# An antibody Fv against a Paenibacillus transglycosylase SLT domain-containing protein

The starting design is an antibody Fv whose loops lie across a largely helical face of its target, a transglycosylase SLT domain-containing protein from Paenibacillus.

Target sequence: MLGKLKSPGDAGAYTNYYKTTKAAKANPKNYAVASAAIASALKNSGKPAEWQKPLEELVARESSYNPNAKNPKSSASGLFQFLDGTRANYGGRKVDWNDPYQQAVNGIQYVVDRYGDPYKALKFWDKNKWY

Starting design: VH: QVQLQQPGTELVNPGASLKMSCKTSGYKFGAYRIHWVKQTPGQGLEWIGAIDVFTGYTSYSQKFKGKATLTTDTSSSTAYMQLSSLTSEDSAVYYCARHGESSFGYWGQGTSVTVSS VL: QIVLTQSPSSLAVSVGEKVTLSCKSSQSLSERDPRRNLLAWYQQKSGRSPKLLLHWGSTRASGVPDRFTGSGSGTDFTLTISSVKAEDLAVYYCQQTLQLPFTFGGGTKLEIK

Predicted starting complex, target first:
Amino acid sequence: MLGKLKSPGDAGAYTNYYKTTKAAKANPKNYAVASAAIASALKNSGKPAEWQKPLEELVARESSYNPNAKNPKSSASGLFQFLDGTRANYGGRKVDWNDPYQQAVNGIQYVVDRYGDPYKALKFWDKNKWY
Amino acid sequence: QVQLQQPGTELVNPGASLKMSCKTSGYKFGAYRIHWVKQTPGQGLEWIGAIDVFTGYTSYSQKFKGKATLTTDTSSSTAYMQLSSLTSEDSAVYYCARHGESSFGYWGQGTSVTVSS
Amino acid sequence: QIVLTQSPSSLAVSVGEKVTLSCKSSQSLSERDPRRNLLAWYQQKSGRSPKLLLHWGSTRASGVPDRFTGSGSGTDFTLTISSVKAEDLAVYYCQQTLQLPFTFGGGTKLEIK
């Protein structure tokens, strides 16, 4: 008794993962922290667990898993490289923006609000080199 | 298939409170924020507020602070809006909607509220 | 708050005609890049809830016919229906989702002659 199977070449199947392995090897302690923060945020928000992989890739591209990452030419900071305006819209001063878990909770919600899911965020990033 | 289910009609007395439901199905309730919108012939579509079902954080339009209260029940995948101290100006259709992809892709059918004296 | 102004307020056209609906914003709706505009378009038929047509100014939602196209950037946006069908009788709303409070335009009522 077979359930429905996805067709080969399904347009929703994202495969362009290239940064996670490199960034994790370069910064294994940062990867462990970021990976755990993403996993906890997905679980505690009731979001699909399978979003772990595309979210890890997005964070690898944005910050190389450094929760203290700061862009020297803008206000972008943290795992998801939020600008000041984005932080203000996602809890502002009520959020501890030094905490990797709180960064992940709000970063994932931003991804959902803007793109619907992290696969679509990666597709946007592939074209535009930002998200 | 994603659905947001609302009661169709509510007739209420002035001064009362009304709590209306938005029961969701077909997706993981925690994945998306729920927004509420008021529609009247004279003022069109007005955003009331939103709730993050994960954190419980709410945002309200200034006009609706003190009028509307947003809550959720995760065990039943249901969002609620309570309207307090009802007047005839609260007579309207009220929608819930799911936020994603920078838009409201899914809407409830609307609850038509009539406040009568 | 961001004010959206739609024009015309109403119009009547024959089946098969091309229509162009305007939405103008009091502030730029571009976020980080002029190619990402946080503007959505909705169709609302009498007695029904709004239905999403477009997001990001020009991206069609699933199942929306290709006769509906969006264009514009920043503050000036256009919804075009290339060949109107009788079923397109509705009110059309634009919405910004750049910042809270989210706001809607006043709507354009499309009638079929």
């Amino acid at each position: 008794m077979l359930g429905k199977l996805k067709s080969p070449g399904d347009a929703g199947a994202y495969t362009n993962y290239y940064k996670t392995t490199k960034a994790a090897k370069a910064n294994p302690k940062n990867y462990a922290v970021a990976s755990a923060a993403i996993a906890s945020a997905l679980k505690n928000s009731g979001k699909p667990a399978e979003w772990q992989k595309p979210l890890e890739e997005l964070v690898a591209r944005e910050s190389s898993y450094n929760p203290n990452a700061k862009n020297p030419k803008s206000s972008a900071s943290g795992l998801f490289q939020f600008l000041d305006g984005t932080r203000a819209n996602y809890g502002g001063r009520k959020v501890d923006w030094n905490d990797p878990y709180q960064q992940a909770v709000n970063g994932i919600q931003y991804v959902v609000d803007r793109y619907g899911d992290p696969y679509k965020a990666l597709k946007f990033w592939d074209k535009n080199k930002w998200y | 298939q994603v659905q947001l289910q609302q009661p169709g009609t509510e007739l209420v007395n002035p001064g009362a409170s009304l709590k209306m439901s938005c029961k969701t199905s077909g997706y993981k309730f925690g994945a998306y924020r729920i927004h509420w919108v008021k529609q009247t012939p004279g003022q069109g579509l007005e955003w009331i507020g939103a709730i993050d079902v994960f954190t419980g954080y709410t945002s309200y339009s200034q006009k609706f602070k003190g009028k509307a209260t947003l809550t959720t029940d995760t065990s039943s995948s249901t969002a609620y809006m309570q309207l307090s101290s009802l007047t005839s100006e609260d007579s309207a259709v009220y929608y819930c909607a799911r936020h994603g992809e920078s838009s409201f892709g899914y809407w409830g059918q609307g609850t038509s509220v009539t406040v009568s004296s | 708050q961001i004010v959206l102004t739609q024009s015309p307020s109403s119009l009547a056209v024959s089946v098969g005609e091309k229509v162009t609906l305007s939405c103008k914003s009091s502030q730029s709706l571009s976020e980080r890049d002029p190619r990402r505009n946080l503007l959505a378009w909705y169709q609302q038929k009498s007695g029904r809830s709004p239905k999403l047509l477009l997001h990001w100014g020009s991206t069609r939602a699933s199942g929306v016919p290709d006769r509906f196209t969006g264009s514009g950037s920043g503050t000036d946006f256009t919804l075009t229906i290339s060949s109107v069908k009788a079923e397109d009788l509705a009110v059309y709303y634009c919405q910004q989702t750049l910042q809270l409070p989210f706001t809607f335009g006043g709507g354009t009522k499309l009638e079929i002659k």

Numbering runs sequentially along each chain and follows no antibody scheme. Binder residues are marked heavy-chain or light-chain, and all others belong to the target.

Heavy-chain Arg33, heavy-chain Glu101 and light-chain Glu31 form salt bridges with Asp113, Lys120 and Arg114, respectively. The CDR-H3 backbone hydrogen-bonds to the backbone of Val112 and Asp113. Heavy-chain Phe54 rests against Asn44, Ser45 and Val105, while the light chain covers Tyr115, Phe124 and Trp130.

All structures and affinity changes here are computed predictions, not measurements. Each variant is built on and compared with the baseline, the best design so far.

## 1. Heavy-chain G100L and light-chain L38P

Heavy-chain Gly100 grazes Val112 and Asp113, and light-chain Leu38 lies against Arg114. What happens with leucine and proline in their places?

The pair is expected to reduce affinity sharply. The new leucine meets Val112 and Gly116, but CDR-H1 loses hydrogen bonds to Lys47 and Gly116, and proline hardly reaches Arg114. Crowding, lost packing or both may be responsible.

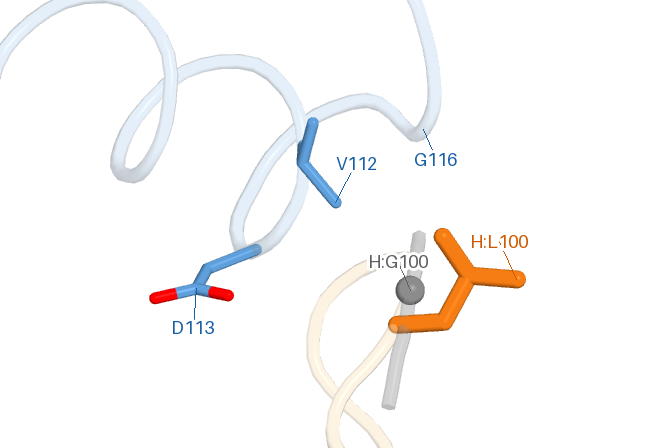
Heavy-chain G100L beside Val112, Asp113 and Gly116, with the old residue gray, the new one orange and target residues blue. These views use one predicted model apiece and draw its polar contacts as dashes; only those that persist from model to model count as bonds in the text.

## 2. Heavy-chain R33Y, D52M and S102N

Heavy-chain Arg33 pairs with Asp113 and contacts Tyr90 and Gln109, heavy-chain Asp52 brushes Gln109, and heavy-chain Ser102 hydrogen-bonds to the Asp113 and Arg114 backbones. Can all three be replaced?

A large reduction in affinity is expected. The binder cannot be placed reliably, so its new contacts are unknown. Removing the positive partner of Asp113 is one plausible cause.

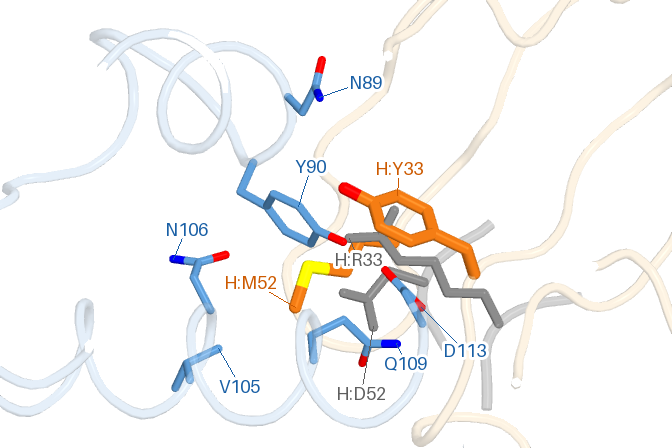
Heavy-chain R33Y and D52M near Tyr90, Gln109 and Asp113.

## 3. Heavy-chain A31G and S102V

Heavy-chain Ala31 lightly touches Lys47 and nearby residues, while heavy-chain Ser102 bonds to the target backbone. What follows from trimming one and making the other nonpolar?

Affinity is expected to fall steeply. Valine keeps the Asp113 backbone bond and leans on Arg114 without bonding to it. Glycine makes only faint contact, and heavy-chain Tyr32 loses its Gly116 bond, perhaps because the loop loosens.

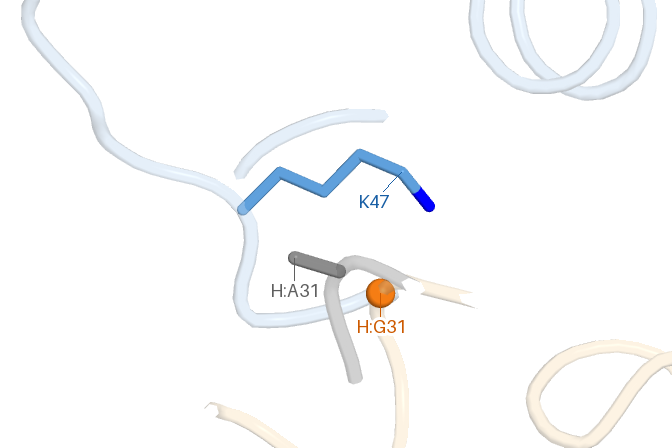
Heavy-chain A31G next to Lys47.

## 4. Heavy-chain A31N and S102T

Do polar replacements suit the same alanine near Lys47 and the same serine at Asp113 and Arg114?

They are expected to reduce affinity. Asparagine reaches Lys47, but threonine merely skims Asp113 and makes neither of serine's bonds. Its extra methyl group may not fit, even though the hydroxyl remains.

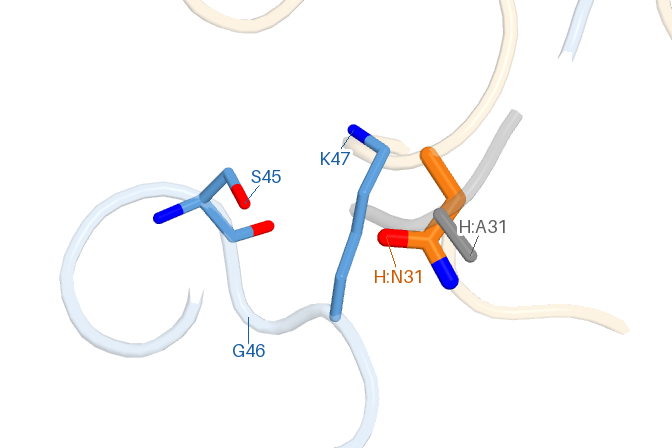
Heavy-chain A31N with Ser45, Gly46 and Lys47.

## 5. Heavy-chain G30Y and F54N

The backbone of heavy-chain Gly30 bonds to Lys47, and heavy-chain Phe54 covers Asn44, Ser45 and Val105. What if the first gains a ring and the second loses one?

This is expected to reduce affinity greatly. Both new residues settle on Ser45, and the Lys47 bond and the packing on Asn44 and Val105 disappear. A small amide is probably a poor substitute for a ring against nonpolar Val105.

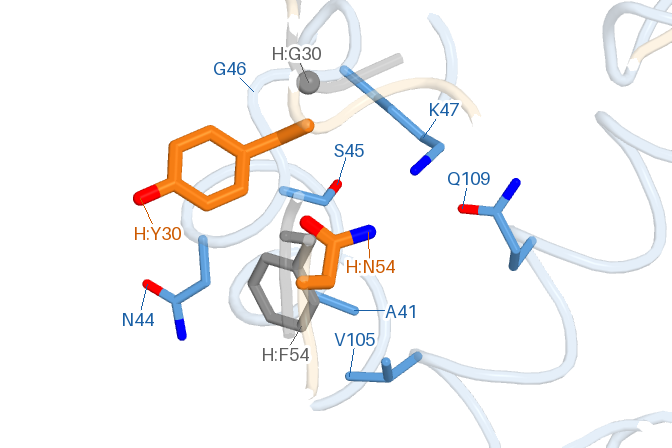
Heavy-chain F54N and G30Y around Asn44, Ser45, Lys47 and Val105.

## 6. Heavy-chain E101F and light-chain E31Q

These glutamates pair with Lys120 and Arg114, respectively. How do uncharged replacements fare?

Expected affinity drops substantially. Phenylalanine lies against Tyr115 and Gly116, and glutamine just reaches Leu83. Both salt bridges and a backbone bond to Val112 are gone, and the ring's packing apparently cannot compensate.

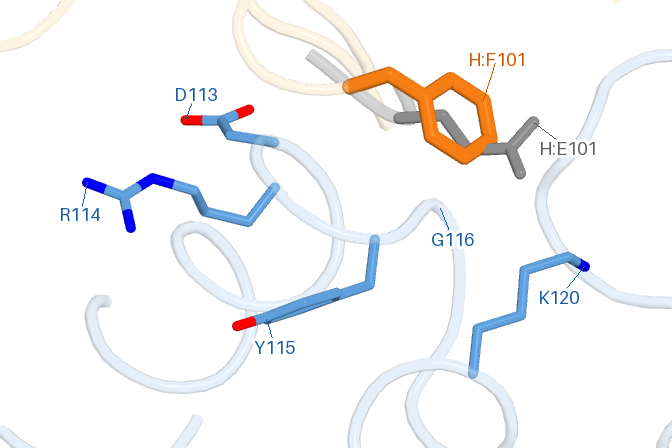
Heavy-chain E101F beside Tyr115, Gly116 and Lys120.

## 7. Heavy-chain F54S and light-chain L38E

Heavy-chain Phe54 spans Asn44, Ser45 and Val105, and light-chain Leu38 touches Arg114. What comes of shrinking the first and making the second acidic?

The combination is expected to reduce affinity. Glutamate gains a salt bridge to Arg114, but serine retains only Ser45, and heavy-chain Lys28 stops packing on Gly46 and Lys47. The lost packing may outweigh the new charge pair.

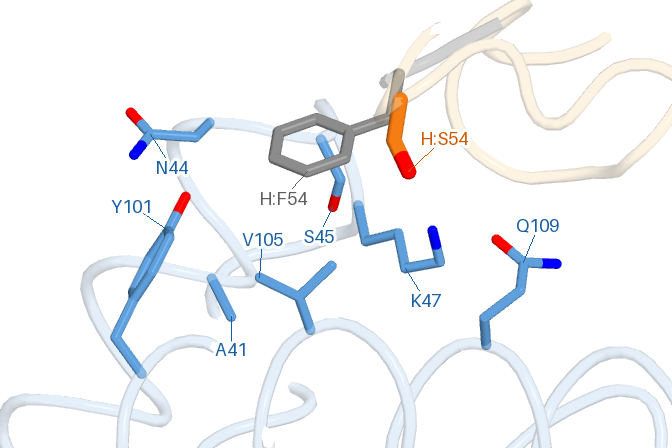
Heavy-chain F54S near Asn44, Ser45 and Val105.

## 8. Heavy-chain S102D and light-chain R35H

Heavy-chain Ser102 bonds to the Arg114 backbone, and light-chain Arg35 to Asn128. Do aspartate and histidine serve better?

Reduced affinity is expected. Aspartate forms a salt bridge with Arg114 but drops serine's bond to that residue, and histidine finds no lasting partner. Heavy-chain Glu101 also loses its Val112 bond, suggesting that the added attraction does not repay the lost hydrogen bonds.

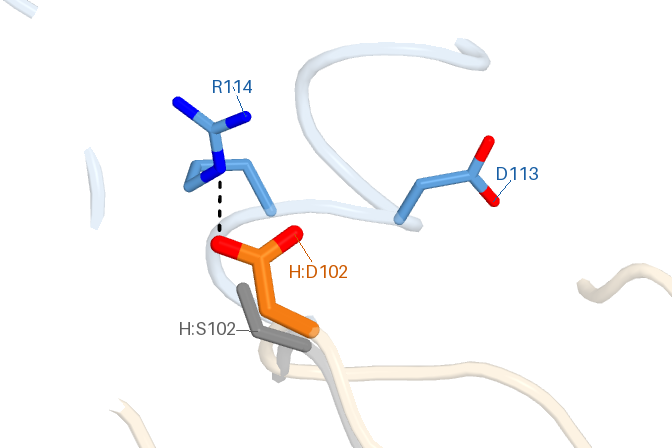
Heavy-chain S102D with Asp113 and Arg114.

## 9. Heavy-chain S102I and light-chain L98T

Isoleucine replaces the serine bonded to Asp113 and Arg114, and threonine replaces a leucine that brushes Asn89 and Arg114. Which way does the prediction move?

Affinity is expected to decline. Isoleucine keeps the Asp113 backbone bond and presses against Arg114, while threonine makes no consistent contact. Serine's small size and hydrogen bonding may suit this spot, although none of these variants changes it alone.

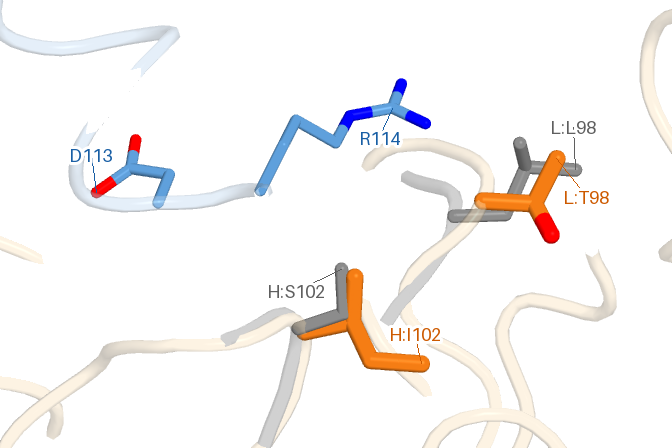
Heavy-chain S102I and light-chain L98T, shown with Asp113 and Arg114.

## 10. Heavy-chain Y32L with light-chain R32S and L98Q

Heavy-chain Tyr32 touches Val112 and bonds to Gly116. Light-chain Arg32 contacts Leu83 and Trp130 and bonds to Tyr131, and light-chain Leu98 skims Asn89 and Arg114. What does replacing them do?

It is expected to reduce affinity severely. No dependable arrangement of the complex emerges, so contacts cannot explain the result. Losing two long side chains that both pack and hydrogen-bond may contribute.

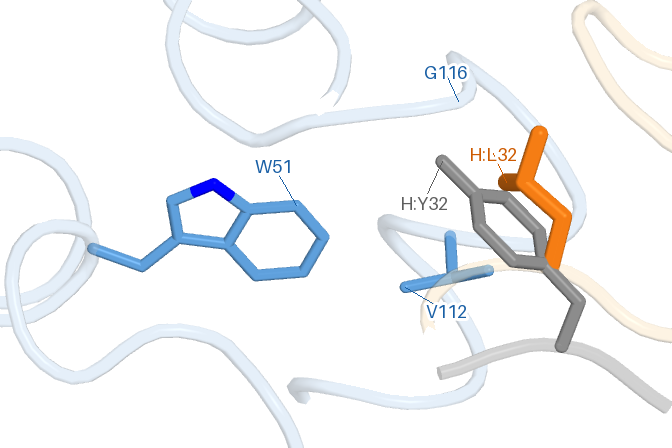
Heavy-chain Y32L near Trp51, Val112 and Gly116.

## 11. Heavy-chain A31V and light-chain L100F

Heavy-chain Ala31 sits loosely by Lys47, and light-chain Leu100 has no regular target partner. What do larger nonpolar side chains bring?

They are expected to enhance affinity, and both enter the baseline. Valine packs against Pro8 and Lys47, and its backbone bonds to Lys47, so it may fill spare room. Phenylalanine makes no stable contact here, though an indirect contribution is possible.

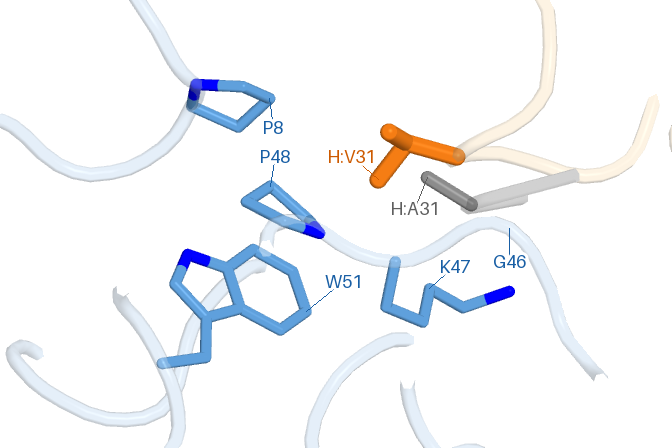
Heavy-chain A31V among Pro8, Lys47, Pro48 and Trp51.

## 12. Heavy-chain Y27W, V31L and G100Y

Heavy-chain Tyr27 grazes Leu5, heavy-chain Val31 contacts Pro8 and Lys47, and heavy-chain Gly100 borders Val112 and Asp113. What if all three grow?

The variant is expected to reduce affinity. Tryptophan does not engage the target, leucine keeps Lys47 and bonds through its backbone to Gln109 but loses Pro8, and tyrosine meets Gly116. The added bulk may exceed the space available.

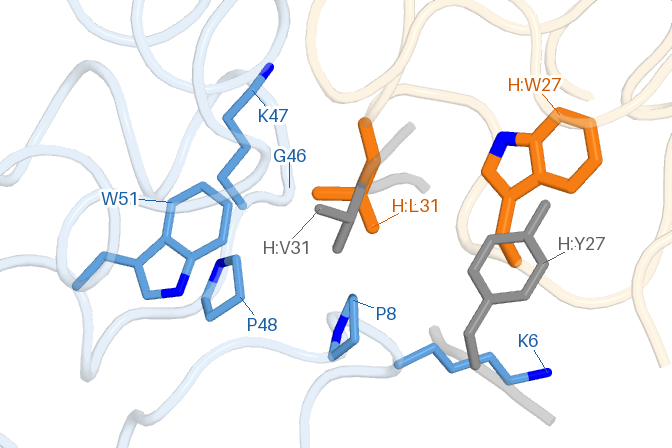
Heavy-chain V31L and Y27W near Lys6, Pro8 and Lys47.

## 13. Heavy-chain H99F and light-chain P34F

Heavy-chain His99 rests on Asp113, while light-chain Pro34 has no settled contact. How does phenylalanine do at both sites?

Enhanced affinity is expected, and both mutations are carried forward. The heavy-chain ring still meets Asp113, the light-chain ring brushes Trp130, and heavy-chain Arg33 gains a bond to Tyr90. Other light-chain contacts with Trp130 and Tyr131 are lost, so the contacts offer no clear explanation.

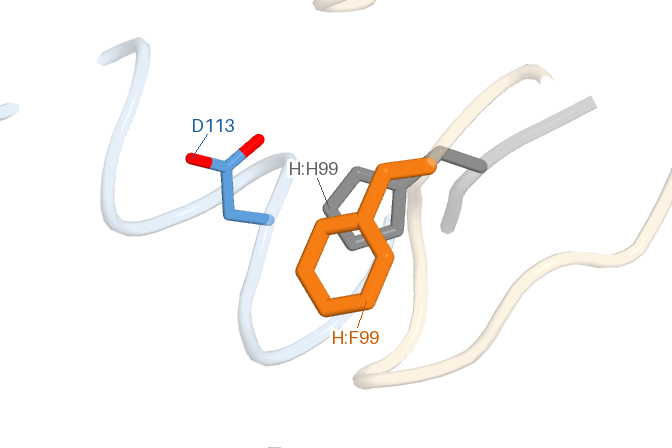
Heavy-chain H99F beside Asp113.

## 14. Heavy-chain V31L and Y32T with light-chain L98D

Heavy-chain Val31 now touches Lys47 and bonds to Gln109, heavy-chain Tyr32 lies on Val112, and light-chain Leu98 just reaches Arg114. What results from changing them together?

Affinity is expected to be much reduced. The binder shifts: the new leucine meets Pro48 and Trp51, threonine stays on Val112, and aspartate grazes Asn89. Heavy-chain Arg33 loses bonds to Asn89 and Tyr90, and heavy-chain Phe54 leaves Val105. Reshaping CDR-H1 may pull these neighbors out of position.

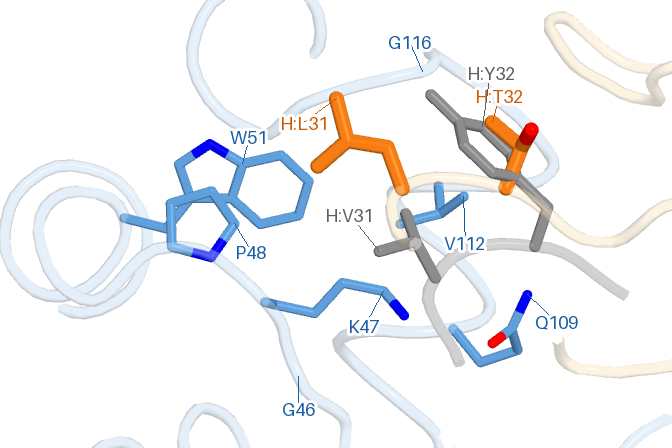
Heavy-chain V31L and Y32T with Lys47, Pro48, Trp51 and Val112.

## 15. Heavy-chain G30T and G100A with light-chain R36L

Heavy-chain Gly30 bonds to Lys47, heavy-chain Gly100 skirts Val112 and Asp113, and light-chain Arg36 lies across Tyr115 and Phe124. What is the effect of replacing both glycines and the arginine?

These mutations are expected to enhance affinity, and they join the baseline. Threonine bonds to the Ser45 backbone, alanine keeps glycine's light contacts, and leucine packs against Arg114 as well as both rings. Leucine may relieve repulsion near Arg114, and replacing glycines may steady the loops, but the contributions cannot be separated.

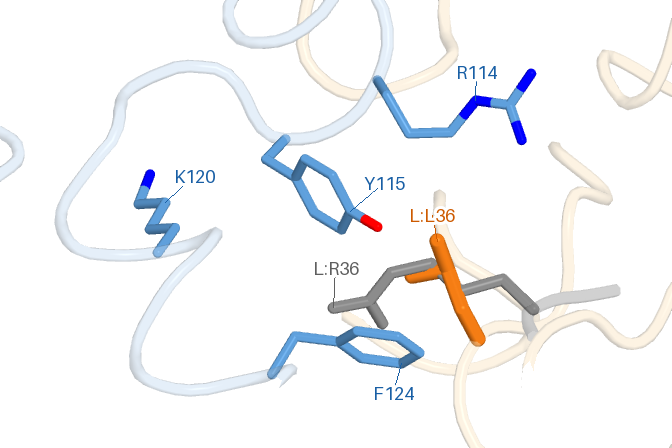
Light-chain R36L beside Arg114, Tyr115 and Phe124.

## The resulting design

Variant 15 is the best overall and is expected to enhance affinity greatly over the start, with a confidently modelled interface. It carries heavy-chain G30T, A31V, H99F and G100A, and light-chain P34F, R36L and L100F.

Final design: VH: QVQLQQPGTELVNPGASLKMSCKTSGYKFTVYRIHWVKQTPGQGLEWIGAIDVFTGYTSYSQKFKGKATLTTDTSSSTAYMQLSSLTSEDSAVYYCARFAESSFGYWGQGTSVTVSS VL: QIVLTQSPSSLAVSVGEKVTLSCKSSQSLSERDFRLNLLAWYQQKSGRSPKLLLHWGSTRASGVPDRFTGSGSGTDFTLTISSVKAEDLAVYYCQQTLQFPFTFGGGTKLEIK

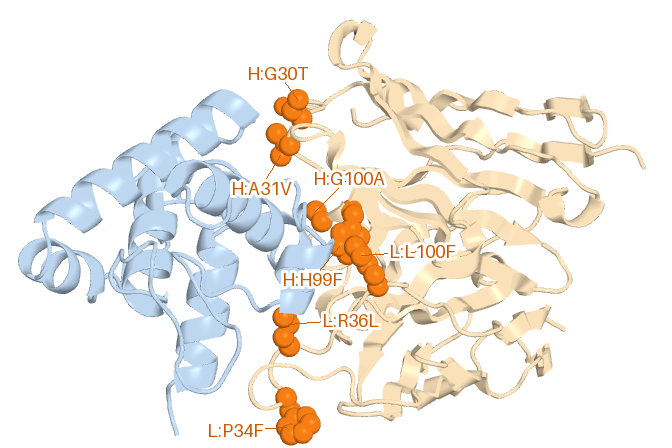
The final complex, with the target pale blue, the binder pale orange and side chains that differ from the start as orange spheres.

## What this target wants

The predictions favor keeping three charge pairs: heavy-chain Arg33 with Asp113, heavy-chain Glu101 with Lys120, and light-chain Glu31 with Arg114. They also favor small, polar heavy-chain Ser102 against the target backbone, and the aromatic rings of heavy-chain Tyr32 on Val112 and heavy-chain Phe54 on Asn44, Ser45 and Val105.

Around this core, they prefer modest growth, with threonine, valine and alanine at heavy-chain positions 30, 31 and 100. Nonpolar side chains appear to suit heavy-chain position 99, light-chain position 36 beside Tyr115 and Phe124, and light-chain position 100, which ends up against Asn89.

They disfavor bulky residues at heavy-chain position 100, leucine at heavy-chain position 31, and extra salt bridges to Arg114 that come at the cost of existing packing or hydrogen bonds. Because every variant combines mutations, each single-position preference remains an inference.